Designing a nanobody against a Halorubrum DUF5615 domain-containing protein

Target sequence: MSRILADANVPEEYVSALRGDGHDVVYSREISGLDPEATDNAIVAYAESEGMAIVTTDVKDFADRDAVVPVFVAPQDMTGGAVRAAVARIKALPFDPAETDPIWLSSL

Starting nanobody, numbered sequentially along the chain: QVQLVETGGGLVQPGGSLRLSCTASGFAFNYFSMTWYRQAPGKQRELVAVINRNGDRTNYTDSVRGRFTISRDNTKNMVYLQMNSLKPEDTAVYYCNVSWENSWGQGTQVTVSS

Predicted complex (target, then binder):
């Protein structure tokens, strides 16, 4: 079971699929205090304070960050099934996705 | 099942020191960064310090930088937080955890008061 912060543009299908596997998923737009100019920094800071992974559809929002939480990139042309399967694969491996560059779920 | 057990909290006067310990089990500890968090009554939990899997990179929230030191012992599956120059603002329950994990220990209470 994991805690996941979904970027506002993440399709609801992905969020529903992840919740179906028992992950605690919240959209960034549901969090008070996240504004447009500080959105990427504020999203990372919030995820770090809560120990959450980040799911985004666009790696450019996080490409220059040295985040201490996992960042997963899920392009909008995936299915919810593919997203949940990729996350489950990562969770089962003995490595810390927070210590790597953003991981493209489409390549899994 | 991930299990985290925090110990070493207590009551201490301002300017004092404490050393917290975290025993971790149920996952491949040596592959993961570890983080200390704290939560004061009525406040959101906040990140305090993080240490990478090898222990050679650390980071701290600004309010504790220079006063707290995170360390780990991978042979014992333990993480530590050395807290020096304690202030009343450091009063909180302290937790350790691994990133994106939704399971938490009971934490250890640190109280800094005259």
């Amino acid at each position: 079971m994991s805690r996941i912060l979904a970027d506002a543009n993440v399709p609801e299908e992905y969020v529903s699929a992840l919740r179906g596997d028992g992950h605690d998923v919240v959209y960034s737009r549901e969090i008070s205090g996240l504004d447009p100019e500080a959105t990427d920094n504020a999203i990372v800071a919030y995820a770090e304070s809560e120990g959450m992974a980040i799911v985004t559809t666009d790696v450019k929002d996080f490409a220059d960050r040295d985040a201490v939480v996992p960042v997963f990139v899920a392009p909008q042309d995936m299915t919810g099934g593919a997203v949940r399967a990729a996350v489950a694969r990562i969770k089962a491996l003995p490595f810390d996705p927070a210590e790597t560059d953003p991981i493209w779920l489409s390549s899994l | 099942q991930v299990q985290l057990v925090e110990t070493g909290g207590g009551l201490v006067q301002p300017g004092g020191s404490l050393r917290l310990s975290c025993t971790a089990s149920g996952f491949a500890f040596n592959y993961f960064s570890m983080t200390w968090y704290r939560q004061a009554p009525g406040k959101q939990r906040e990140l305090v310090a993080v240490i990478n899997r090898n222990g050679d990179r650390t980071n701290y929230t600004d309010s504790v930088r220079g006063r707290f030191t995170i360390s780990r012992d991978n042979t014992k599956n333990m993480v530590y937080l050395q807290m020096n120059s304690l202030k009343p603002e450091d009063t909180a329950v302290y937790y350790c955890n691994v990133s994106w994990e939704n399971s938490w220990g009971q934490g250890t209470q640190v109280t800094v008061s005259s």

Every structure and outcome here is computed, and none comes from a binding measurement.

1. Is the Ser33→Ile variant predicted to gain or lose affinity compared with the starting design? It loses affinity. The binder's Ser33, in CDR1, hydrogen-bonds to the target's Glu99 and makes backbone hydrogen bonds with Asp96 and Glu99. Isoleucine rests against Ala98 and Glu99 but keeps only the bond to Asp96. Elsewhere the binder gains contacts with Arg3 and loses packing against Glu48, Gly51 and Ile90. A branched side chain may be too bulky this close to the target, so that the whole binder shifts.

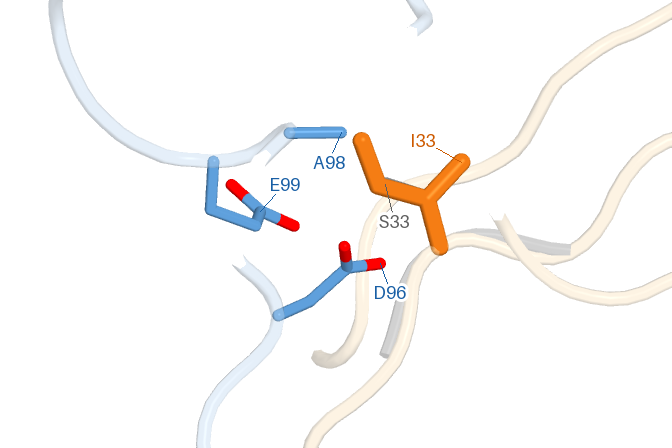
Ser33→Ile beside the target's Asp96, Ala98 and Glu99, with the old side chain gray, the new one orange and target residues blue. Only one of the repeated predictions is pictured each time, with dashes for its possible hydrogen bonds; the discussion ignores those that don't recur across predictions.

2. In the model, will the target be bound less tightly after Arg53→Ser? No, more tightly. The binder's Arg53, in CDR2, lies against the target's Glu99 and makes a backbone hydrogen bond with it, but no salt bridge. Serine keeps that bond and adds one from its side chain. A short hydroxyl group seems better placed to meet this glutamate than a long, flexible arginine. This variant becomes the running best.

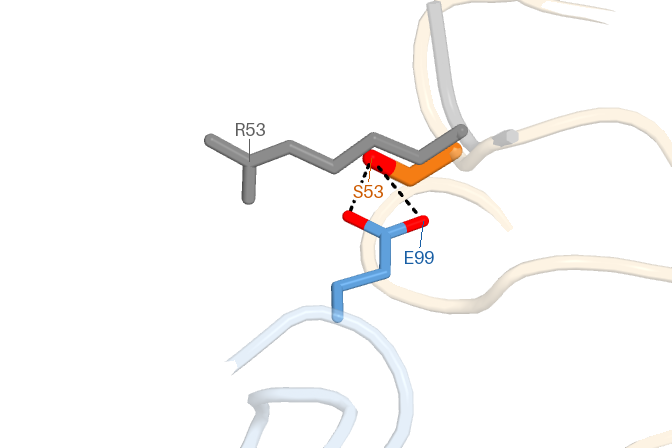
Arg53→Ser beside the target's Glu99.

3. Should I expect Asn52→Thr to leave binding intact, or change it? Expect it to stay roughly intact. The binder's Asn52, in CDR2, only grazes the target's Glu99, and so does threonine. In this setting, exchanging one small polar side chain for another appears to matter little. The running best keeps asparagine.

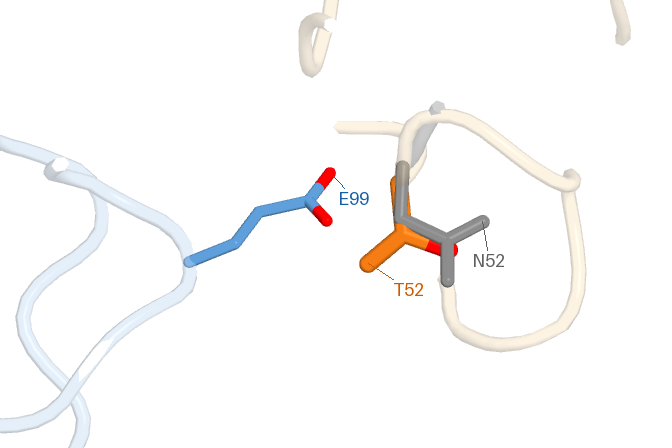
Asn52→Thr beside the target's Glu99.

4. Does the Ser99→Leu variant gain or lose computed affinity compared with the running best? It loses affinity. The binder's Ser99, in CDR3, hydrogen-bonds to the target's Asp96. Leucine cannot do this and leans on Ala98 instead, while the binder's Leu47 loses contact with the target's Glu48. The new nonpolar contact probably fails to make up for taking a partner away from the aspartate. Serine stays.

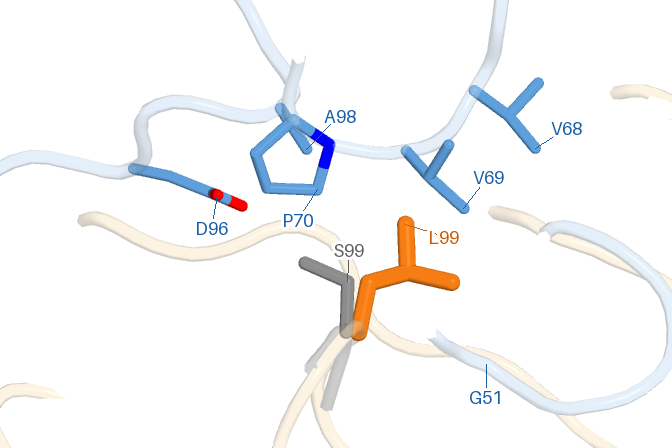
Ser99→Leu with the target's Val68, Pro70, Asp96 and Ala98.

5. Will the target be bound less tightly after Ser33→Gly and Thr58→Ile together? No, the prediction is tighter binding. The binder's Gly33 gives up serine's side-chain hydrogen bond to the target's Glu99 but keeps the backbone bonds with Asp96 and Glu99. Nearby, the binder's Tyr31 gains a backbone-to-backbone hydrogen bond with Asp96, and its framework Gln44 gains a hydrogen bond to the target's Ser49. Position 58, in CDR2, makes no lasting contact as either residue. Glycine may let CDR1 settle closer, which would fit the result with isoleucine at 33, but the two replacements cannot be credited separately. Both join Ser53 in the running best.

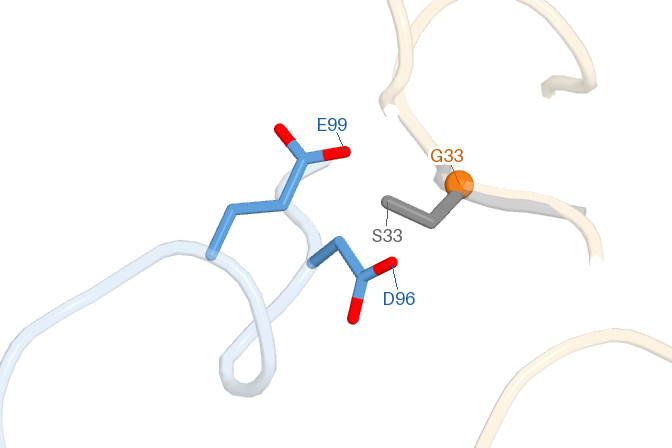
Ser33→Gly beside the target's Asp96 and Glu99.

6. Should I expect Ser99→Leu, made on this new running best, to leave binding intact or change it? Expect a change, much for the worse. The replacement again removes the hydroxyl that bonds to the target's Asp96, and this time the binder cannot be placed on the target with confidence. With the binder's Tyr31 and Gly33 also bonded to Asp96, there may be little room for a larger, nonpolar neighbor. The variant is set aside.

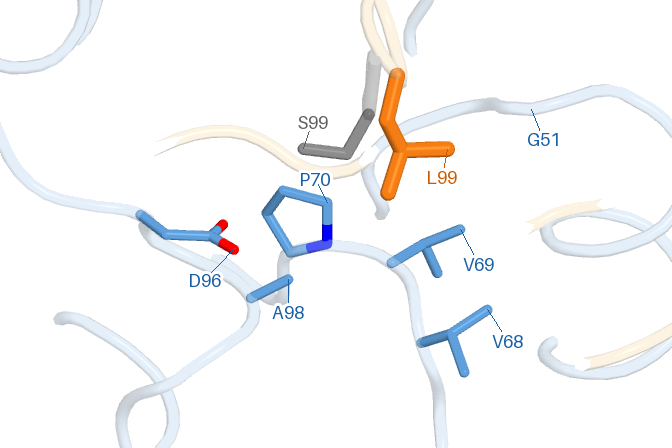
Ser99→Leu near the target's Gly51, Val68, Pro70 and Asp96.

7. Is the Arg57→Lys variant predicted to gain or lose affinity? Neither; affinity is about the same. At this CDR2 position of the binder, neither side chain makes steady contact with the target, and the positive charge is preserved. The running best is unchanged.

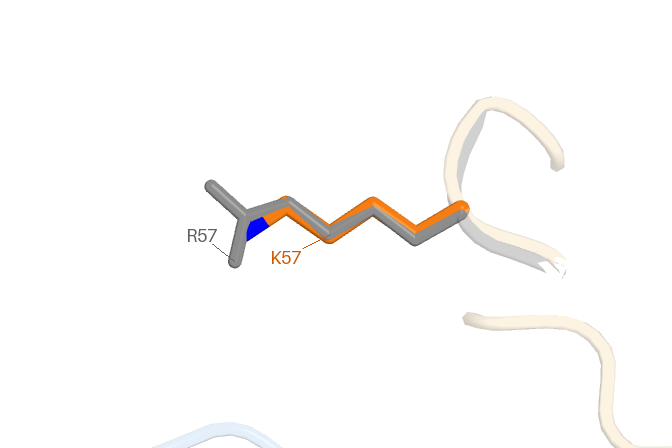
Arg57→Lys, with no target residue close enough to be drawn.

8. Will the modelled binding be less tight after Ser53→Ala and Ser99→Gln? Yes, far less tight. The binder loses the hydroxyls that bond to the target's Glu99 and Asp96, respectively. Alanine has no side-chain donor, and glutamine, though polar, may be too long to stand in for serine. No reliable arrangement of the complex emerges, and the loss cannot be divided between the replacements. Both serines stay.

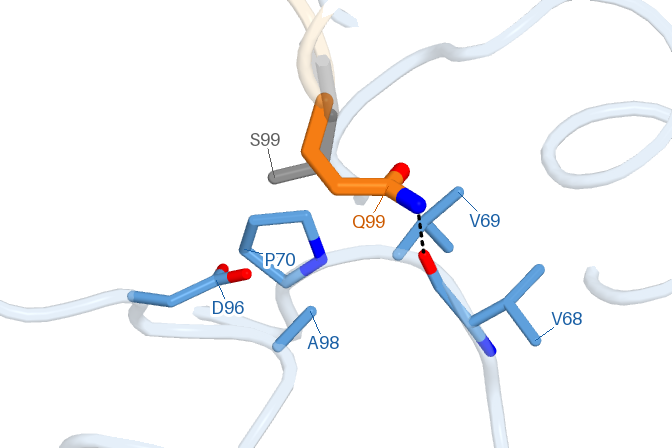
Ser99→Gln with the target's Val68, Pro70, Asp96 and Ala98.

9. Should I expect Asn54→Ser with Arg57→Lys to leave binding intact, or change it? Expect it to remain essentially intact. The binder's position 54, in CDR2, has no steady target contact before or after. Lys57 now forms a salt bridge with the target's Asp66, yet brings no clear benefit, perhaps because an exposed charge pair competes with water. Neither replacement is kept.

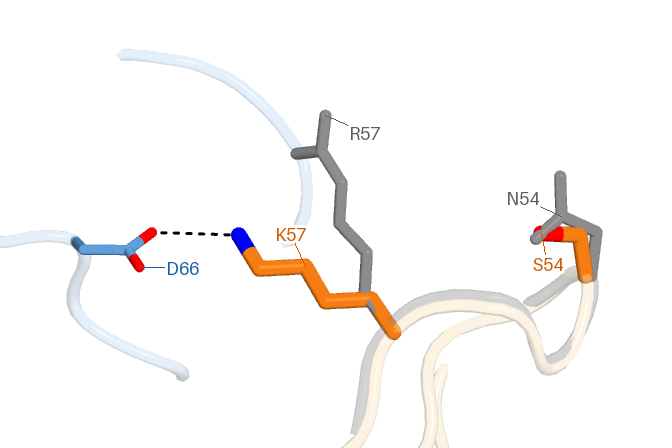
Asn54→Ser and Arg57→Lys, with the target's Asp66.

10. Does the Glu101→Gln variant gain or lose predicted affinity? It loses a great deal. The binder's Glu101, in CDR3, forms a salt bridge with the target's Lys91 in the starting design, though in the running best it only brushes Met1, Arg3, Gly51 and Lys91. Glutamine hydrogen-bonds to Lys91, while the binder's Tyr37 and Leu47 lose their packing against the target's Gly51 and Glu48. The negative charge may help position CDR3 near Lys91 and Arg3 even without close contact. Glutamate stays.

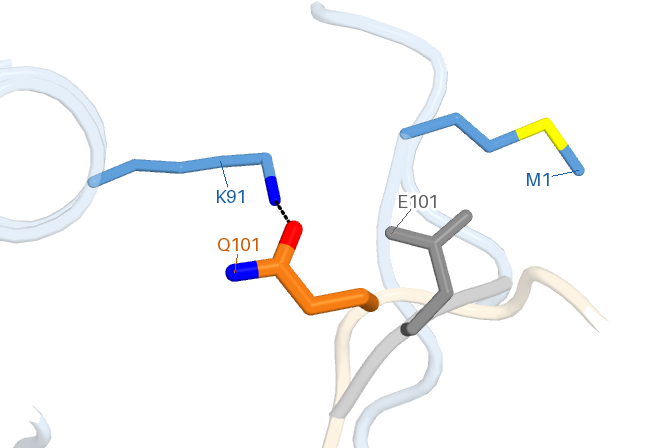
Glu101→Gln beside the target's Met1 and Lys91.

11. Will the target be bound less tightly after Arg57→Lys and Ser99→Leu? Yes, much less tightly in the prediction. The model finds no dependable placement for the binder. On this same running best, Lys57 alone changes little and Leu99 alone causes a large loss, so the likely cause is replacing the serine that bonds to the target's Asp96. The pair is not carried forward.

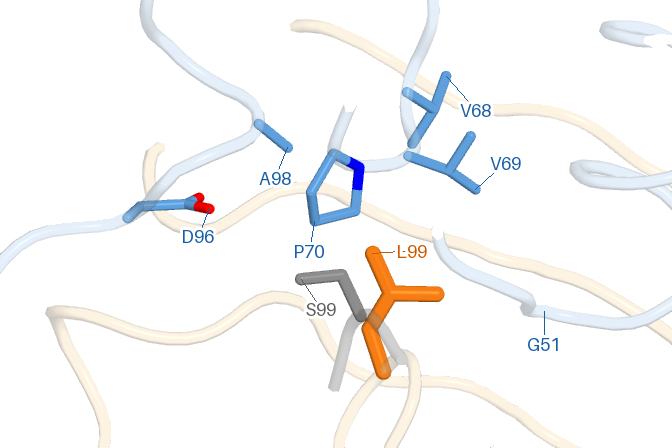
Ser99→Leu with the target's Val69, Pro70, Asp96 and Ala98.

12. Should I expect Trp100→His to leave binding intact, or change it? Expect a large change for the worse. The binder's Trp100, in CDR3, nestles among the target's Ser2, Ala53, Pro70, Phe72, Val87, Ile90, Lys91 and Pro97, and its backbone hydrogen-bonds to the backbones of Arg3 and Gly51. With histidine, the binder's position becomes uncertain. The smaller, more polar ring probably cannot fill this largely hydrophobic pocket. Tryptophan stays.

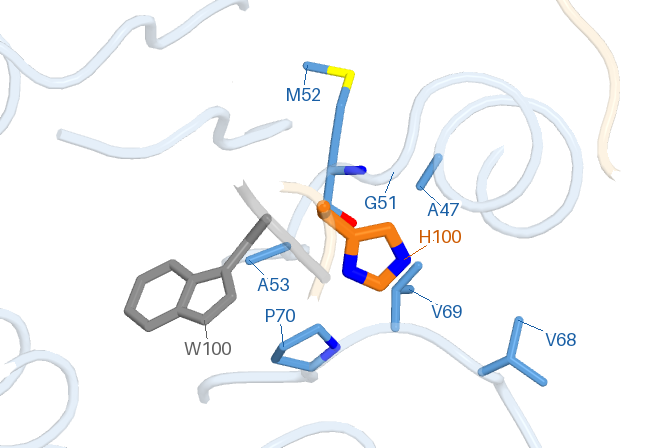
Trp100→His, laid onto the earlier design's pose, with the target's Gly51, Met52, Ala53, Val68 and Pro70.

13. Is the variant with Asn52→Thr and Asn54→Ser predicted to gain or lose affinity? It loses affinity sharply. No trustworthy complex is obtained, although each replacement appears earlier in a variant that changes little. The binder's Asn52 now packs against the target's Glu99, which it only grazed before Gly33 and Ile58 arrived, so it may have become more sensitive. The pair might also alter the shape of CDR2; the contacts do not settle this. Both asparagines stay.

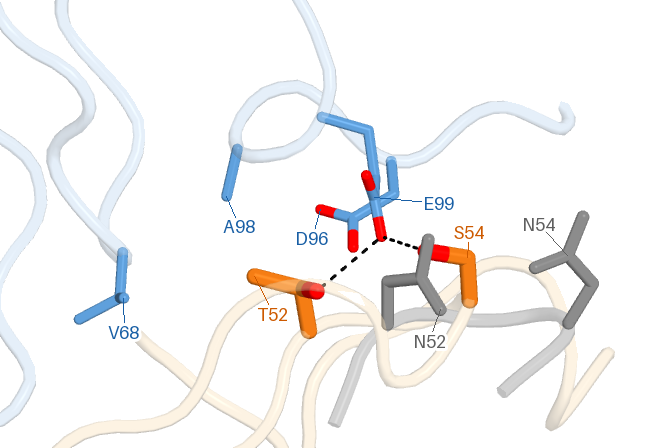
Asn52→Thr and Asn54→Ser, with the target's Val68, Asp96, Ala98 and Glu99.

14. In the model, will the target be bound less tightly after Gly33→Lys and Asn52→Arg? Yes, far less tightly. The binder's Lys33 keeps glycine's backbone bonds, packs against the target's Val68, Ala98 and Glu99, and hydrogen-bonds to the backbones of Ala67 and Ala98. Its Arg52 adds a salt bridge with Asp66 and a bond to the backbone of Glu99. However, the binder's Tyr31 loses its backbone bond with Asp96, and its Tyr37 and Gln44 lose packing against Gly51 and Tyr46. The long side chains may win local contacts at the cost of the overall fit, though neither is tested alone. The running best stands.

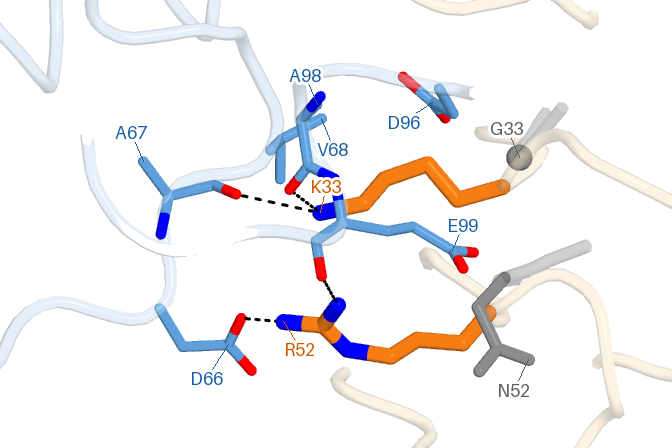
Gly33→Lys and Asn52→Arg among the target's Asp66, Ala67, Val68, Asp96, Ala98 and Glu99.

15. Should I expect Asp56→Ser to leave binding intact, or change it? Expect it to stay about intact. This CDR2 position of the binder has no lasting target contact with either side chain. The binder's Gln44 loses its hydrogen bond to the target's Ser49, which suggests that this bond contributes little. The running best keeps aspartate.

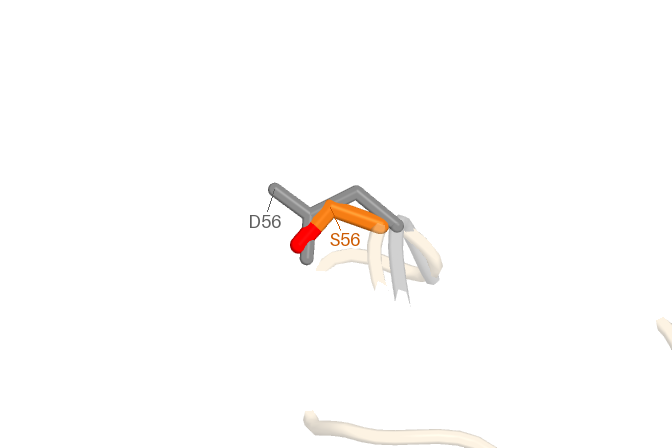
Asp56→Ser, with no target residue near enough to be drawn.

16. Does the variant with Ser53→Leu and Asn102→Tyr gain or lose computed affinity? It loses affinity. The binder's Leu53 makes only glancing contact with the target's Glu99, giving up serine's hydrogen bonds, and Gly33 loses its bond to that glutamate too. In CDR3, Tyr102 keeps asparagine's packing against the target's Met1, Ser2 and Arg3 and also reaches Asp24, while the binder's Trp104 meets Glu50. The lost bonds plausibly outweigh the added packing, but tyrosine's own effect is unknown. Neither replacement is kept.

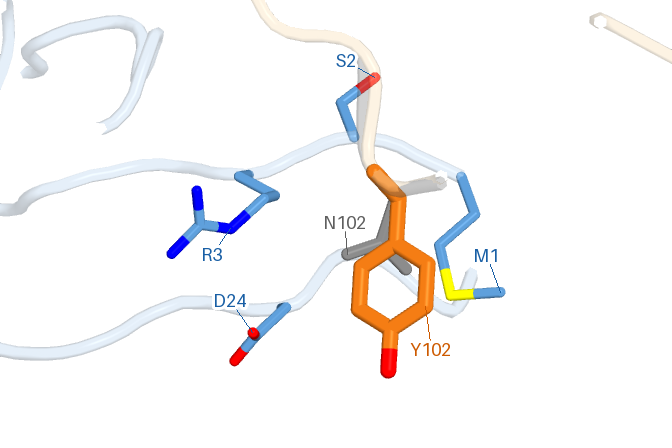
Asn102→Tyr beside the target's Met1, Ser2, Arg3 and Asp24.

The best design overall is variant 5, which carries Ser33→Gly, Arg53→Ser and Thr58→Ile. It is predicted to bind far better than the starting design, with moderate confidence in the modelled interface.

Final sequence: QVQLVETGGGLVQPGGSLRLSCTASGFAFNYFGMTWYRQAPGKQRELVAVINSNGDRINYTDSVRGRFTISRDNTKNMVYLQMNSLKPEDTAVYYCNVSWENSWGQGTQVTVSS

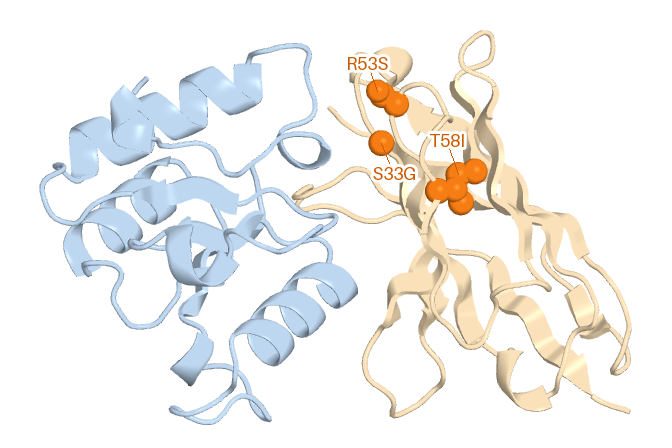
The whole final complex, with the target pale blue, the binder pale orange and side chains that differ from the start as orange spheres.

The predictions favor a large aromatic side chain, the binder's Trp100, in the pocket around the target's Pro70, Phe72, Val87 and Ile90, with a negative charge beside it at binder position 101. At the target's Asp96 and Glu99, they favor small residues and close hydrogen bonds: serines at binder positions 53 and 99, and an uncrowded backbone at 31 and 33, with glycine at 33 in the best design. The binder's Tyr31 and Phe32 cover the target's Pro94 and Phe95, while framework residues Tyr37, Gln44, Arg45 and Leu47 meet the stretch from Tyr46 to Gly51; none of these is varied here.

The predictions argue against bulk at binder positions 33, 53 and 99, histidine at 100, neutralizing Glu101, and replacing Asn52 and Asn54 together. Conservative changes at 56 and 57 appear to be tolerated. Extra contacts, even salt bridges to the target's Asp66, are not enough on their own, and the favored design is one that preserves the close fit at Asp96 and Glu99 while keeping the pocket filled.